# Fitting a nanobody to an SgcJ/EcaC family oxidoreductase

The site on this target, an SgcJ/EcaC family oxidoreductase, mixes nonpolar side chains with acidic residues and loops rich in proline and glycine. A binder must cover the greasy surface without stranding polar groups away from water. All structures and changes in binding here are computed, and none has been checked by measurement.

Target sequence: MVQADSGIRTEIDQVNRRFEEALEQGDAAAVGSVYTDDAVLLPPNGPMTNGRDAITKYWQGVMDMGLRGIELRTLSFVQDGDDAAHEIGTASLAIKPEGGEPMTDSVKYVVLWRREAAGEWRLAVDIWNGAG

Starting nanobody: QVQLQESGGGSVQAGGSLKLSCAASGRTFRITVMGWFRQAPGQDREFVATITYDGSTDYADSVKGRFTISRDNAKNTGYLQMNSLKPEDTAVYYCAARVVDVLEPFREVDYWGQGTQVTVSS

The predicted pose of the binder on its target:
């Protein structure tokens, strides 16, 4: 069993804050940069999205549809090895469609994290569905 | 899940008017197309009218000039104004919507309402 490093949790939190900030600024390239090059995105009711370029396009499409903000809340974080971890959390979504009223929604997610050779932690697998 | 609720149906004499409404509710979405279809007993479901998010409309020949489709994107609500009604317009009218969820921008899903009865008497 690998004991969680408090520094690693801090690094993961910082990456999650960068994701939130990039999305709020409408910067899909910055959103995509938090994923590994070969990452997989698993949105509900749709195909898998493979690789950072395709994931960037996915988030651009979501922002074009009116996603304005996201607030991530980590519920659990478990280090699975020196270079691997998993996170379970919820996300609150702020949405303003063009010509529509602002609205909110919630999802629950699992993220598999990977530490890359340069020491940075990035999202390797990202799956979510509705919070109910 | 998006739910469509029709209202405004009922009985009217020939030559009268009715206005149908279709309110969409549910999780984050854009309605790219709203439409109305109708079905009389023993008949196939018939296209009546559609309206796109940007306001482009299309109508069945049998209703052109008498029916007007409109929508309020802020309220996720569509309308069908039916004027100069004829007994042949008697049917169950169904609202339909083609929907894209914000988190699923490349996938369209069609939803249907439960239907509302319109009866036009001579």
């Amino acid at each position: 069993m690998v004991q969680a490093d408090s520094g690693i949790r801090t690094e993961i939190d910082q990456v999650n804050r960068r994701f939130e900030e990039a999305l709020e600024q409408g910067d899909a390239a910055a959103v995509g940069s938090v994923y590994t090059d070969d990452a997989v995105l698993l949105p509900p009711n749709g195909p898998m999205t493979n690789g950072r370029d395709a994931i960037t396009k996915y988030w651009q499409g979501v922002m074009d549809m009116g996603l304005r903000g996201i607030e991530l809340r980590t519920l659990s974080f478990v280090q699975d090895g020196d270079d691997a971890a998993h996170e379970i959390g919820t996300a609150s979504l702020a949405i303003k469609p063009e010509g529509g009223e602002p609205m909110t929604d919630s999802v629950k997610y699992v993220v598999l994290w990977r530490r890359e050779a340069a020491g940075e932690w990035r999202l390797a697998v990202d799956i979510w569905n509705g919070a109910g | 899940q998006v739910q469509l609720q029709e209202s405004g149906g009922g009985s009217v004499q020939a030559g009268g008017s009715l206005k149908l409404s279709c309110a969409a509710s549910g999780r984050t979405f854009r309605i790219t197309v709203m439409g109305w279809f109708r079905q009389a007993p023993g008949q196939d479901r018939e296209f009546v009218a559609t309206i796109t998010y940007d306001g482009s409309t299309d109508y069945a020949d049998s209703v052109k000039g008498r029916f007007t489709i409109s929508r309020d994107n802020a309220k996720n609500t569509g309308y069908l104004q039916m004027n100069s009604l004829k007994p042949e317009d008697t049917a169950v009218y169904y609202c339909a919507a083609r929907v894209v969820d914000v988190l699923e921008p490349f996938r369209e899903v069609d939803y249907w309402g439960q239907g509302t009865q319109v009866t036009v008497s001579s």

Numbering is sequential along each chain and follows no antibody scheme. Mutations are always in the binder, made on the best design so far: the working design.

## CDR3 and its supporting loops

The first design, p.Arg107Gly, removes a CDR3 side chain from a residue that rests against target Asn45 and hydrogen-bonds to its backbone. The predicted effect on binding is unfavorable, so arginine stays. No reliable pose emerges; glycine may both sacrifice contact and make the loop too flexible.

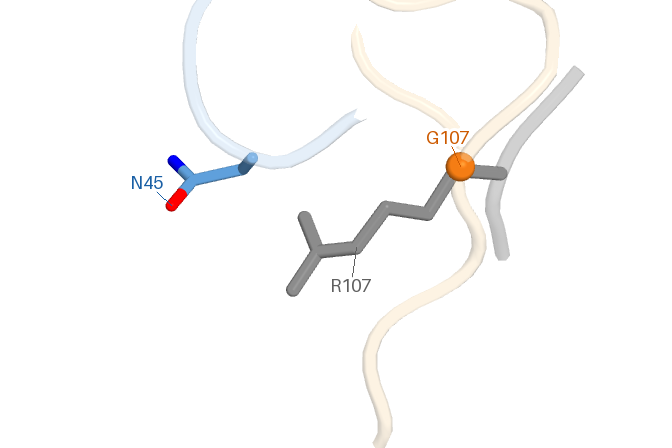
The p.Arg107Gly site, with the old side chain gray, the new residue orange and target Asn45 blue. The close-ups each come from a single predicted structure, whose polar contacts are dashed; the text follows the consensus of the predictions, so the two can differ.

In p.Pro105Ser/p.Phe106Trp, both original residues touch target Tyr58, and the proline also meets Gly61 and Val62 on that helix. The modelled hold is looser, and the pair is dropped. The pose is uncertain, and either lost rigidity or added bulk could be responsible.

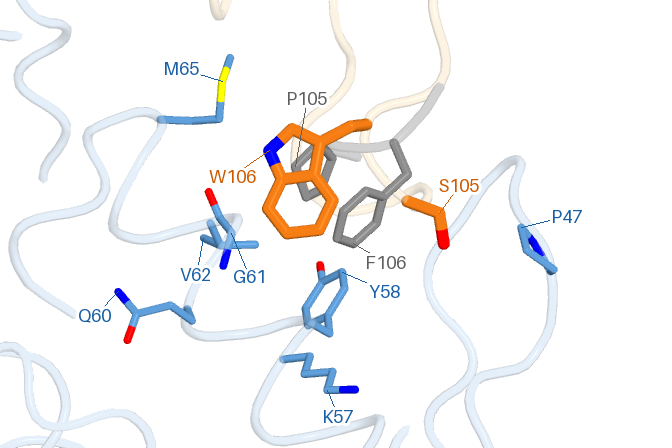
The p.Pro105Ser/p.Phe106Trp variant laid onto the earlier pose, near target Tyr58, Gly61 and Val62.

Next, p.Phe29Gly/p.Pro105Leu replaces the same proline and a CDR1 phenylalanine that grazes target Met103. The computed interface is plausibly less stable, so neither is kept. No dependable pose explains why, though both mutations could loosen their loops.

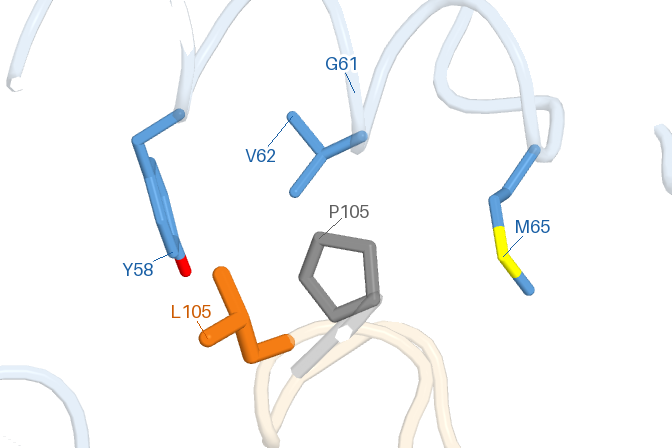
The p.Pro105Leu mutation beside target Tyr58, Gly61, Val62 and Met65.

The mutation p.Glu104Pro replaces a glutamate lying against target Asn45. The model suggests lower affinity, and glutamate remains. The variant cannot be placed reliably; proline may force an unsuitable bend into CDR3.

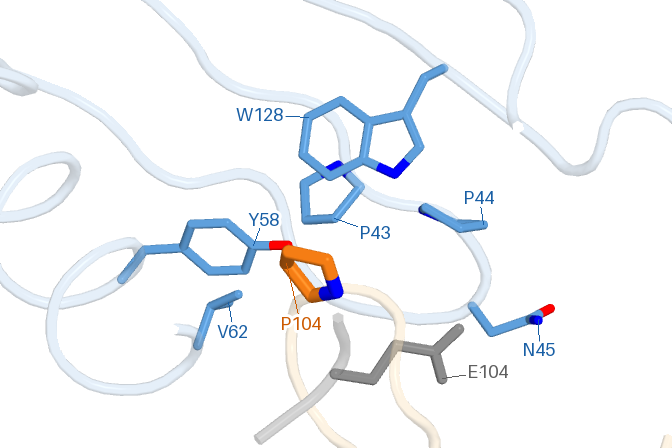
The p.Glu104Pro variant laid onto the earlier pose, near target Pro44 and Asn45.

With p.Tyr53Trp/p.Arg107Asn, two residues that hydrogen-bond to the target backbone change: CDR2 Tyr53 reaches Glu98, and Arg107 reaches Asn45. The variant is predicted to bind about as strongly as the working design, which stands. Both new residues touch the same partners without those bonds, suggesting that the bonds are dispensable or their loss is offset.

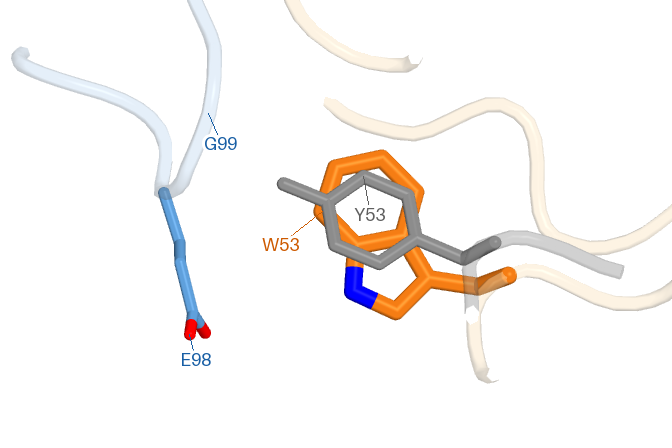
The p.Tyr53Trp mutation beside target Glu98 and Gly99.

## The nonpolar patch and its rim

In p.Leu103Met, the outgoing CDR3 leucine contacts target Leu93, while its backbone hydrogen-bonds to target Tyr58. The predicted grip tightens, and this becomes the working design. Methionine keeps both contacts and adds target Trp59, Val62 and Leu67. Its longer, unbranched chain probably follows this nonpolar surface more closely.

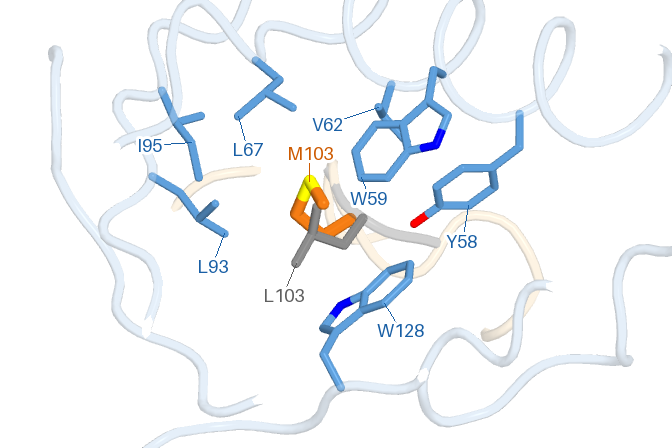
The p.Leu103Met mutation among target Trp59, Val62, Leu67 and Leu93.

The pair p.Phe29Tyr/p.Phe106Tyr adds a hydroxyl to each ring. At this point binder Phe29 has no consistent partner, and Phe106 lies on target Gly46 and Pro47. The computed effect on binding is favorable, and both are carried forward. Tyr29 meets target Ile95 and Met103 and hydrogen-bonds to Asp105, while Tyr106 adds target Tyr58. Elsewhere, binder Thr28 leaves target Ile95, and binder Asp101 approaches the like-charged target Asp105. Tyrosine plausibly suits these partly polar surfaces, but this design cannot divide the credit.

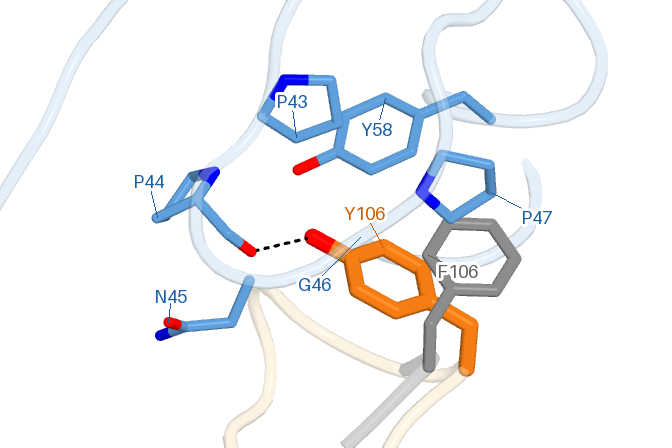
The p.Phe106Tyr mutation beside target Gly46, Pro47 and Tyr58.

Then p.Glu104Asp shortens an acid that now touches target Pro44 and hydrogen-bonds to Asn45. The modelled interface is plausibly more stable, so aspartate joins the working design. Its contacts are unchanged, but binder Arg27 gains contact with target Met103 and a hydrogen bond to the Thr104 backbone. Binder Met103 switches its backbone bond from target Tyr58 to Trp128 and leaves Val62 and Leu67. The shorter tether may reseat the whole binder.

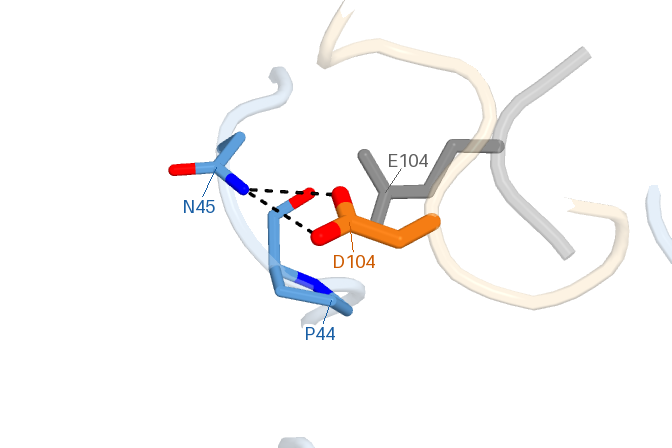
The p.Glu104Asp mutation beside target Pro44 and Asn45.

## The target's strand and proline-rich loop

The design p.Arg27Met/p.Met103Phe alters two loops. In CDR1, Arg27 touches target Met103, bonds to the Thr104 backbone and forms a salt bridge with Asp105; binder Met103 sits against target Trp59, Leu93 and Trp128. The model suggests much lower affinity, and both mutations are discarded. Met27 merely touches target Asp105, to which binder Tyr29 loses its bond. Phe103 still finds ample nonpolar contact, so the polar losses may matter more, although neither mutation is isolated.

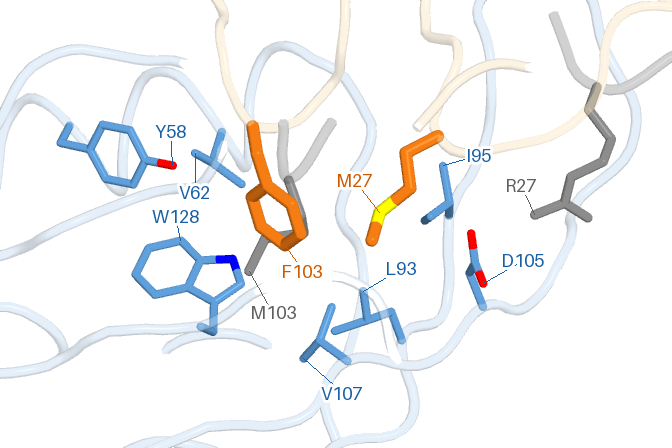
The p.Arg27Met/p.Met103Phe pair with target Leu93, Asp105 and Trp128.

On its own, p.Arg27Ile replaces that strand-bound arginine with a branched hydrocarbon. Predicted binding is far weaker, so arginine stays. Isoleucine only brushes target Pro97 and Met103, and binder Tyr29 again loses its hydrogen bond. New packing by binder Thr28 and Tyr29 apparently cannot replace the polar links.

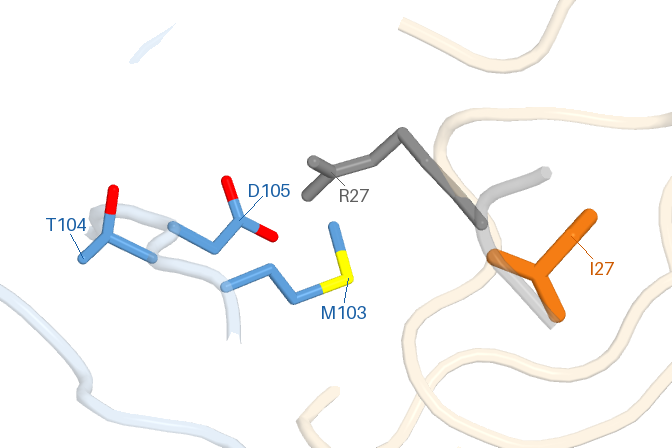
The p.Arg27Ile mutation beside target Met103, Thr104 and Asp105.

With p.Tyr106Leu, the binder gives up a ring now lying across target Pro43, Asn45, Gly46 and Pro47. Its modelled grip loosens greatly, and tyrosine is retained. There is no trustworthy pose, but leucine lacks the flat face that probably suits prolines and exposed backbone.

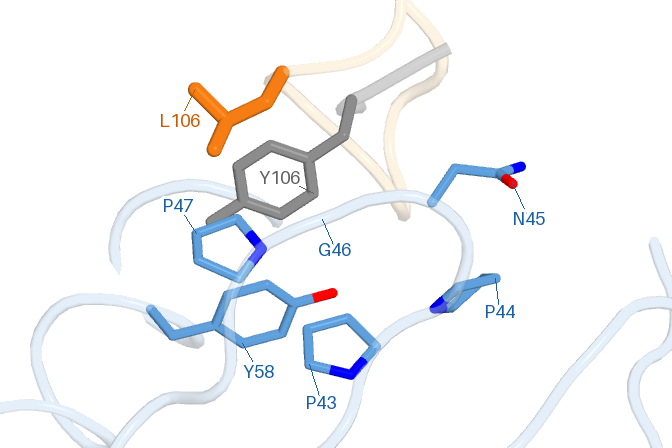
The p.Tyr106Leu mutation beside the target loop from Pro43 to Pro47.

In p.Met103Leu/p.Arg107Thr, the methionine on target Trp59, Leu93 and Trp128 reverts, and an arginine now only skimming target Asn45 is replaced. The predicted effect is strongly unfavorable, so neither is kept. Thr107 hydrogen-bonds to target Asn45, while Leu103 gains target Val62 but loses Trp128. That loss fits the earlier preference for methionine, though threonine may contribute.

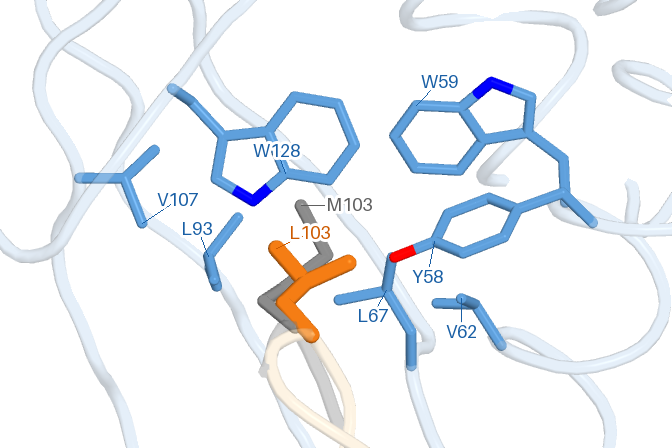
The p.Met103Leu mutation among target Trp59, Val62, Leu93 and Trp128.

The mutation p.Arg27Tyr puts an aromatic ring where arginine spans target Met103, Thr104 and Asp105. The computed hold is much looser, and the working design stands. Tyrosine touches target Met103 and hydrogen-bonds to Asp105, but lacks the charge and the Thr104 backbone bond, either of which could matter.

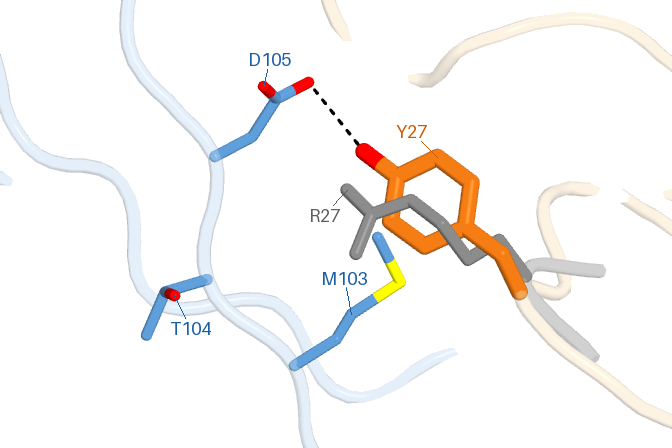
The p.Arg27Tyr mutation beside target Met103, Thr104 and Asp105.

Next, p.Tyr106Phe removes just the hydroxyl from the ring covering the target's proline-rich loop. The modelled interface is plausibly far less stable, so tyrosine stays. Phenylalanine moves to target Lys57, and binder Arg27 loses its bond to target Thr104. The hydroxyl may help position the ring, although no hydrogen bond from it is evident.

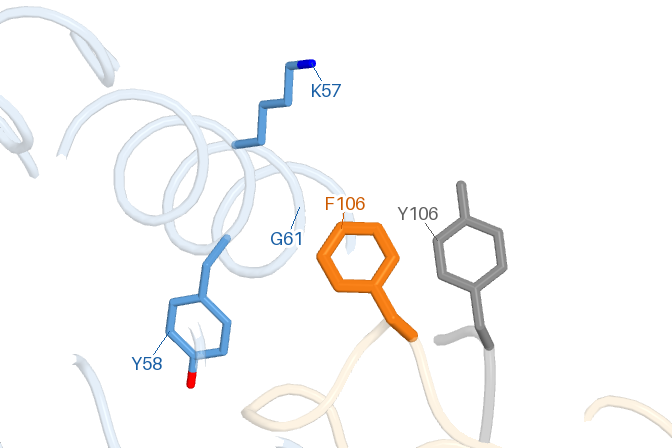
The p.Tyr106Phe mutation, with the old binder laid onto the new pose, near target Lys57, Tyr58 and Gly61.

## Around target Asp105 and along CDR3

In p.Val100Ala/p.Asp101Lys, the valine scarcely reaches target Met65, and the aspartate sits near target Asp105. The model suggests higher affinity, and both mutations enter the working design. Neither new residue makes much contact. Binder Tyr29 regains target Ile95 and binder Met103 regains target Val62, while Arg27 loses its salt bridge. Relief of charge repulsion is a reasonable explanation, but alanine's share is unknown.

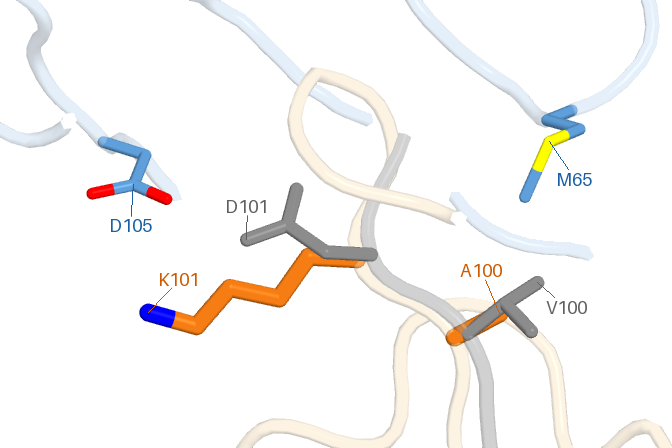
The p.Val100Ala/p.Asp101Lys pair beside target Met65 and Asp105.

On this background, p.Arg27Tyr replaces an arginine that still touches target Met103 and bonds to the Thr104 backbone. The variant is expected to bind far less strongly and is set aside. Tyrosine shifts to the target loop from Pro97 to Gly100, and binder Tyr29 loses target Ile95, Met103 and Asp105. Arginine's value therefore seems to extend beyond a salt bridge, perhaps to holding CDR1 along the strand.

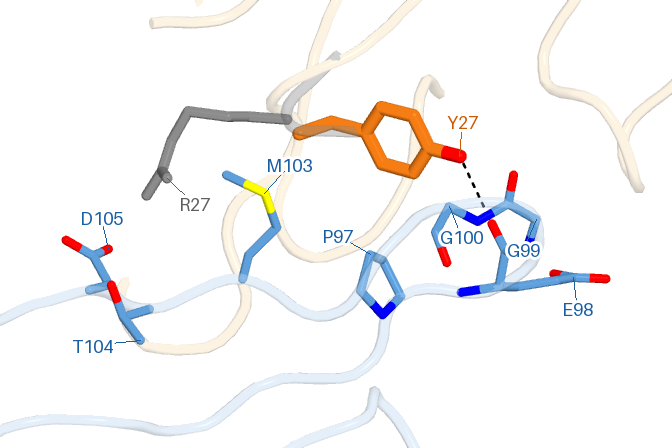
The p.Arg27Tyr mutation with target Pro97 to Gly100 and Met103 to Asp105.

The pair p.Lys101Tyr/p.Tyr106Phe replaces a lysine grazing target Met65 and Asp105, and the tyrosine on the proline-rich loop. The predicted grip is much loosened, and neither is adopted. Tyr101 hardly meets target Met65, Phe106 loses target Pro43, and framework Asn76 loses its bond to target Gly99. The missing hydroxyl is a likely contributor, given its earlier effect alone.

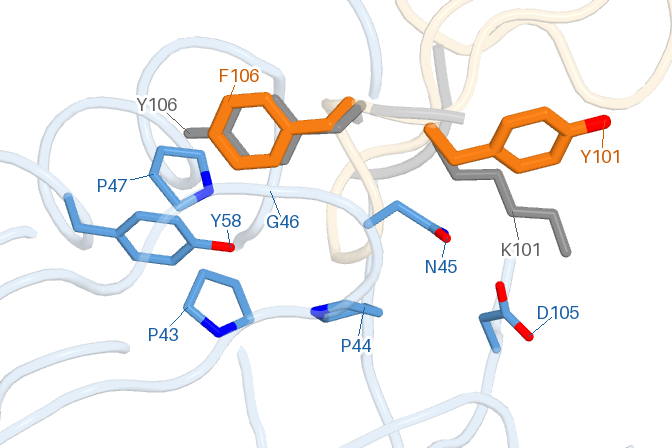
The p.Lys101Tyr/p.Tyr106Phe pair with target Pro43 to Pro47 and Asp105.

In p.Asp104Tyr/p.Tyr106Val, both outgoing residues hold that same target loop, aspartate at Pro44 and Asn45 and tyrosine along its length. The computed effect on binding is strongly unfavorable, and the pair is dropped. No credible pose results; crowding at position 104 or losing the ring at 106 could be the cause.

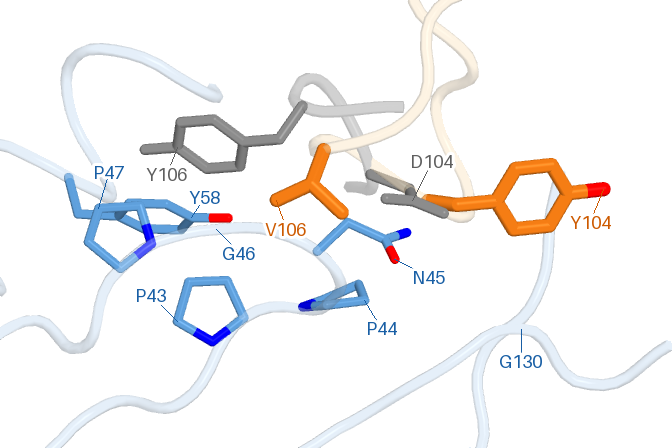
The p.Asp104Tyr/p.Tyr106Val variant laid onto the earlier pose, near target Pro43 to Pro47.

## The whole interface

The best design carries p.Phe29Tyr/p.Val100Ala/p.Asp101Lys/p.Leu103Met/p.Glu104Asp/p.Phe106Tyr. It is predicted to bind far better than the start, with a confidently modelled interface.

Final sequence: QVQLQESGGGSVQAGGSLKLSCAASGRTYRITVMGWFRQAPGQDREFVATITYDGSTDYADSVKGRFTISRDNAKNTGYLQMNSLKPEDTAVYYCAARVAKVMDPYREVDYWGQGTQVTVSS

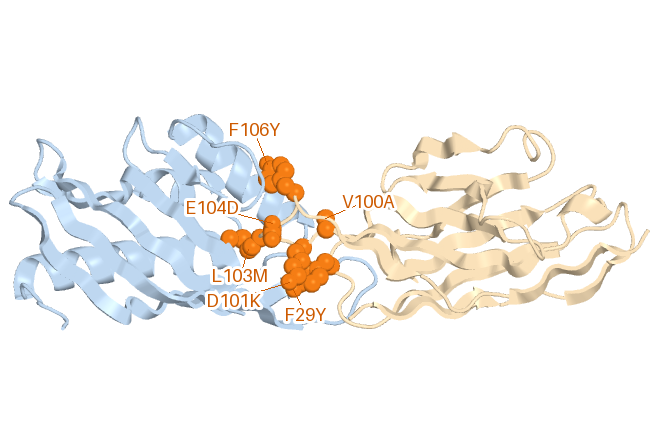
The final complex, with the target pale blue, the binder pale orange and side chains that differ from the start as orange spheres.

In CDR1, the predictions favor arginine at 27 to reach the target strand's backbone, and tyrosine at 29 to combine packing with a bond to target Asp105. In CDR3, they favor flexible, nonpolar methionine at 103, beside Val102 on the greasy patch, with a short acid at 104 and tyrosine at 106 on the proline-rich loop. Alanine at 100 and lysine at 101 are favored as a pair, possibly because an acid is removed from beside target Asp105. The predictions argue against replacing binder Arg27 or Tyr106, even with phenylalanine at 106, against proline at 104 or glycine at 107, and, less certainly, against removing Pro105.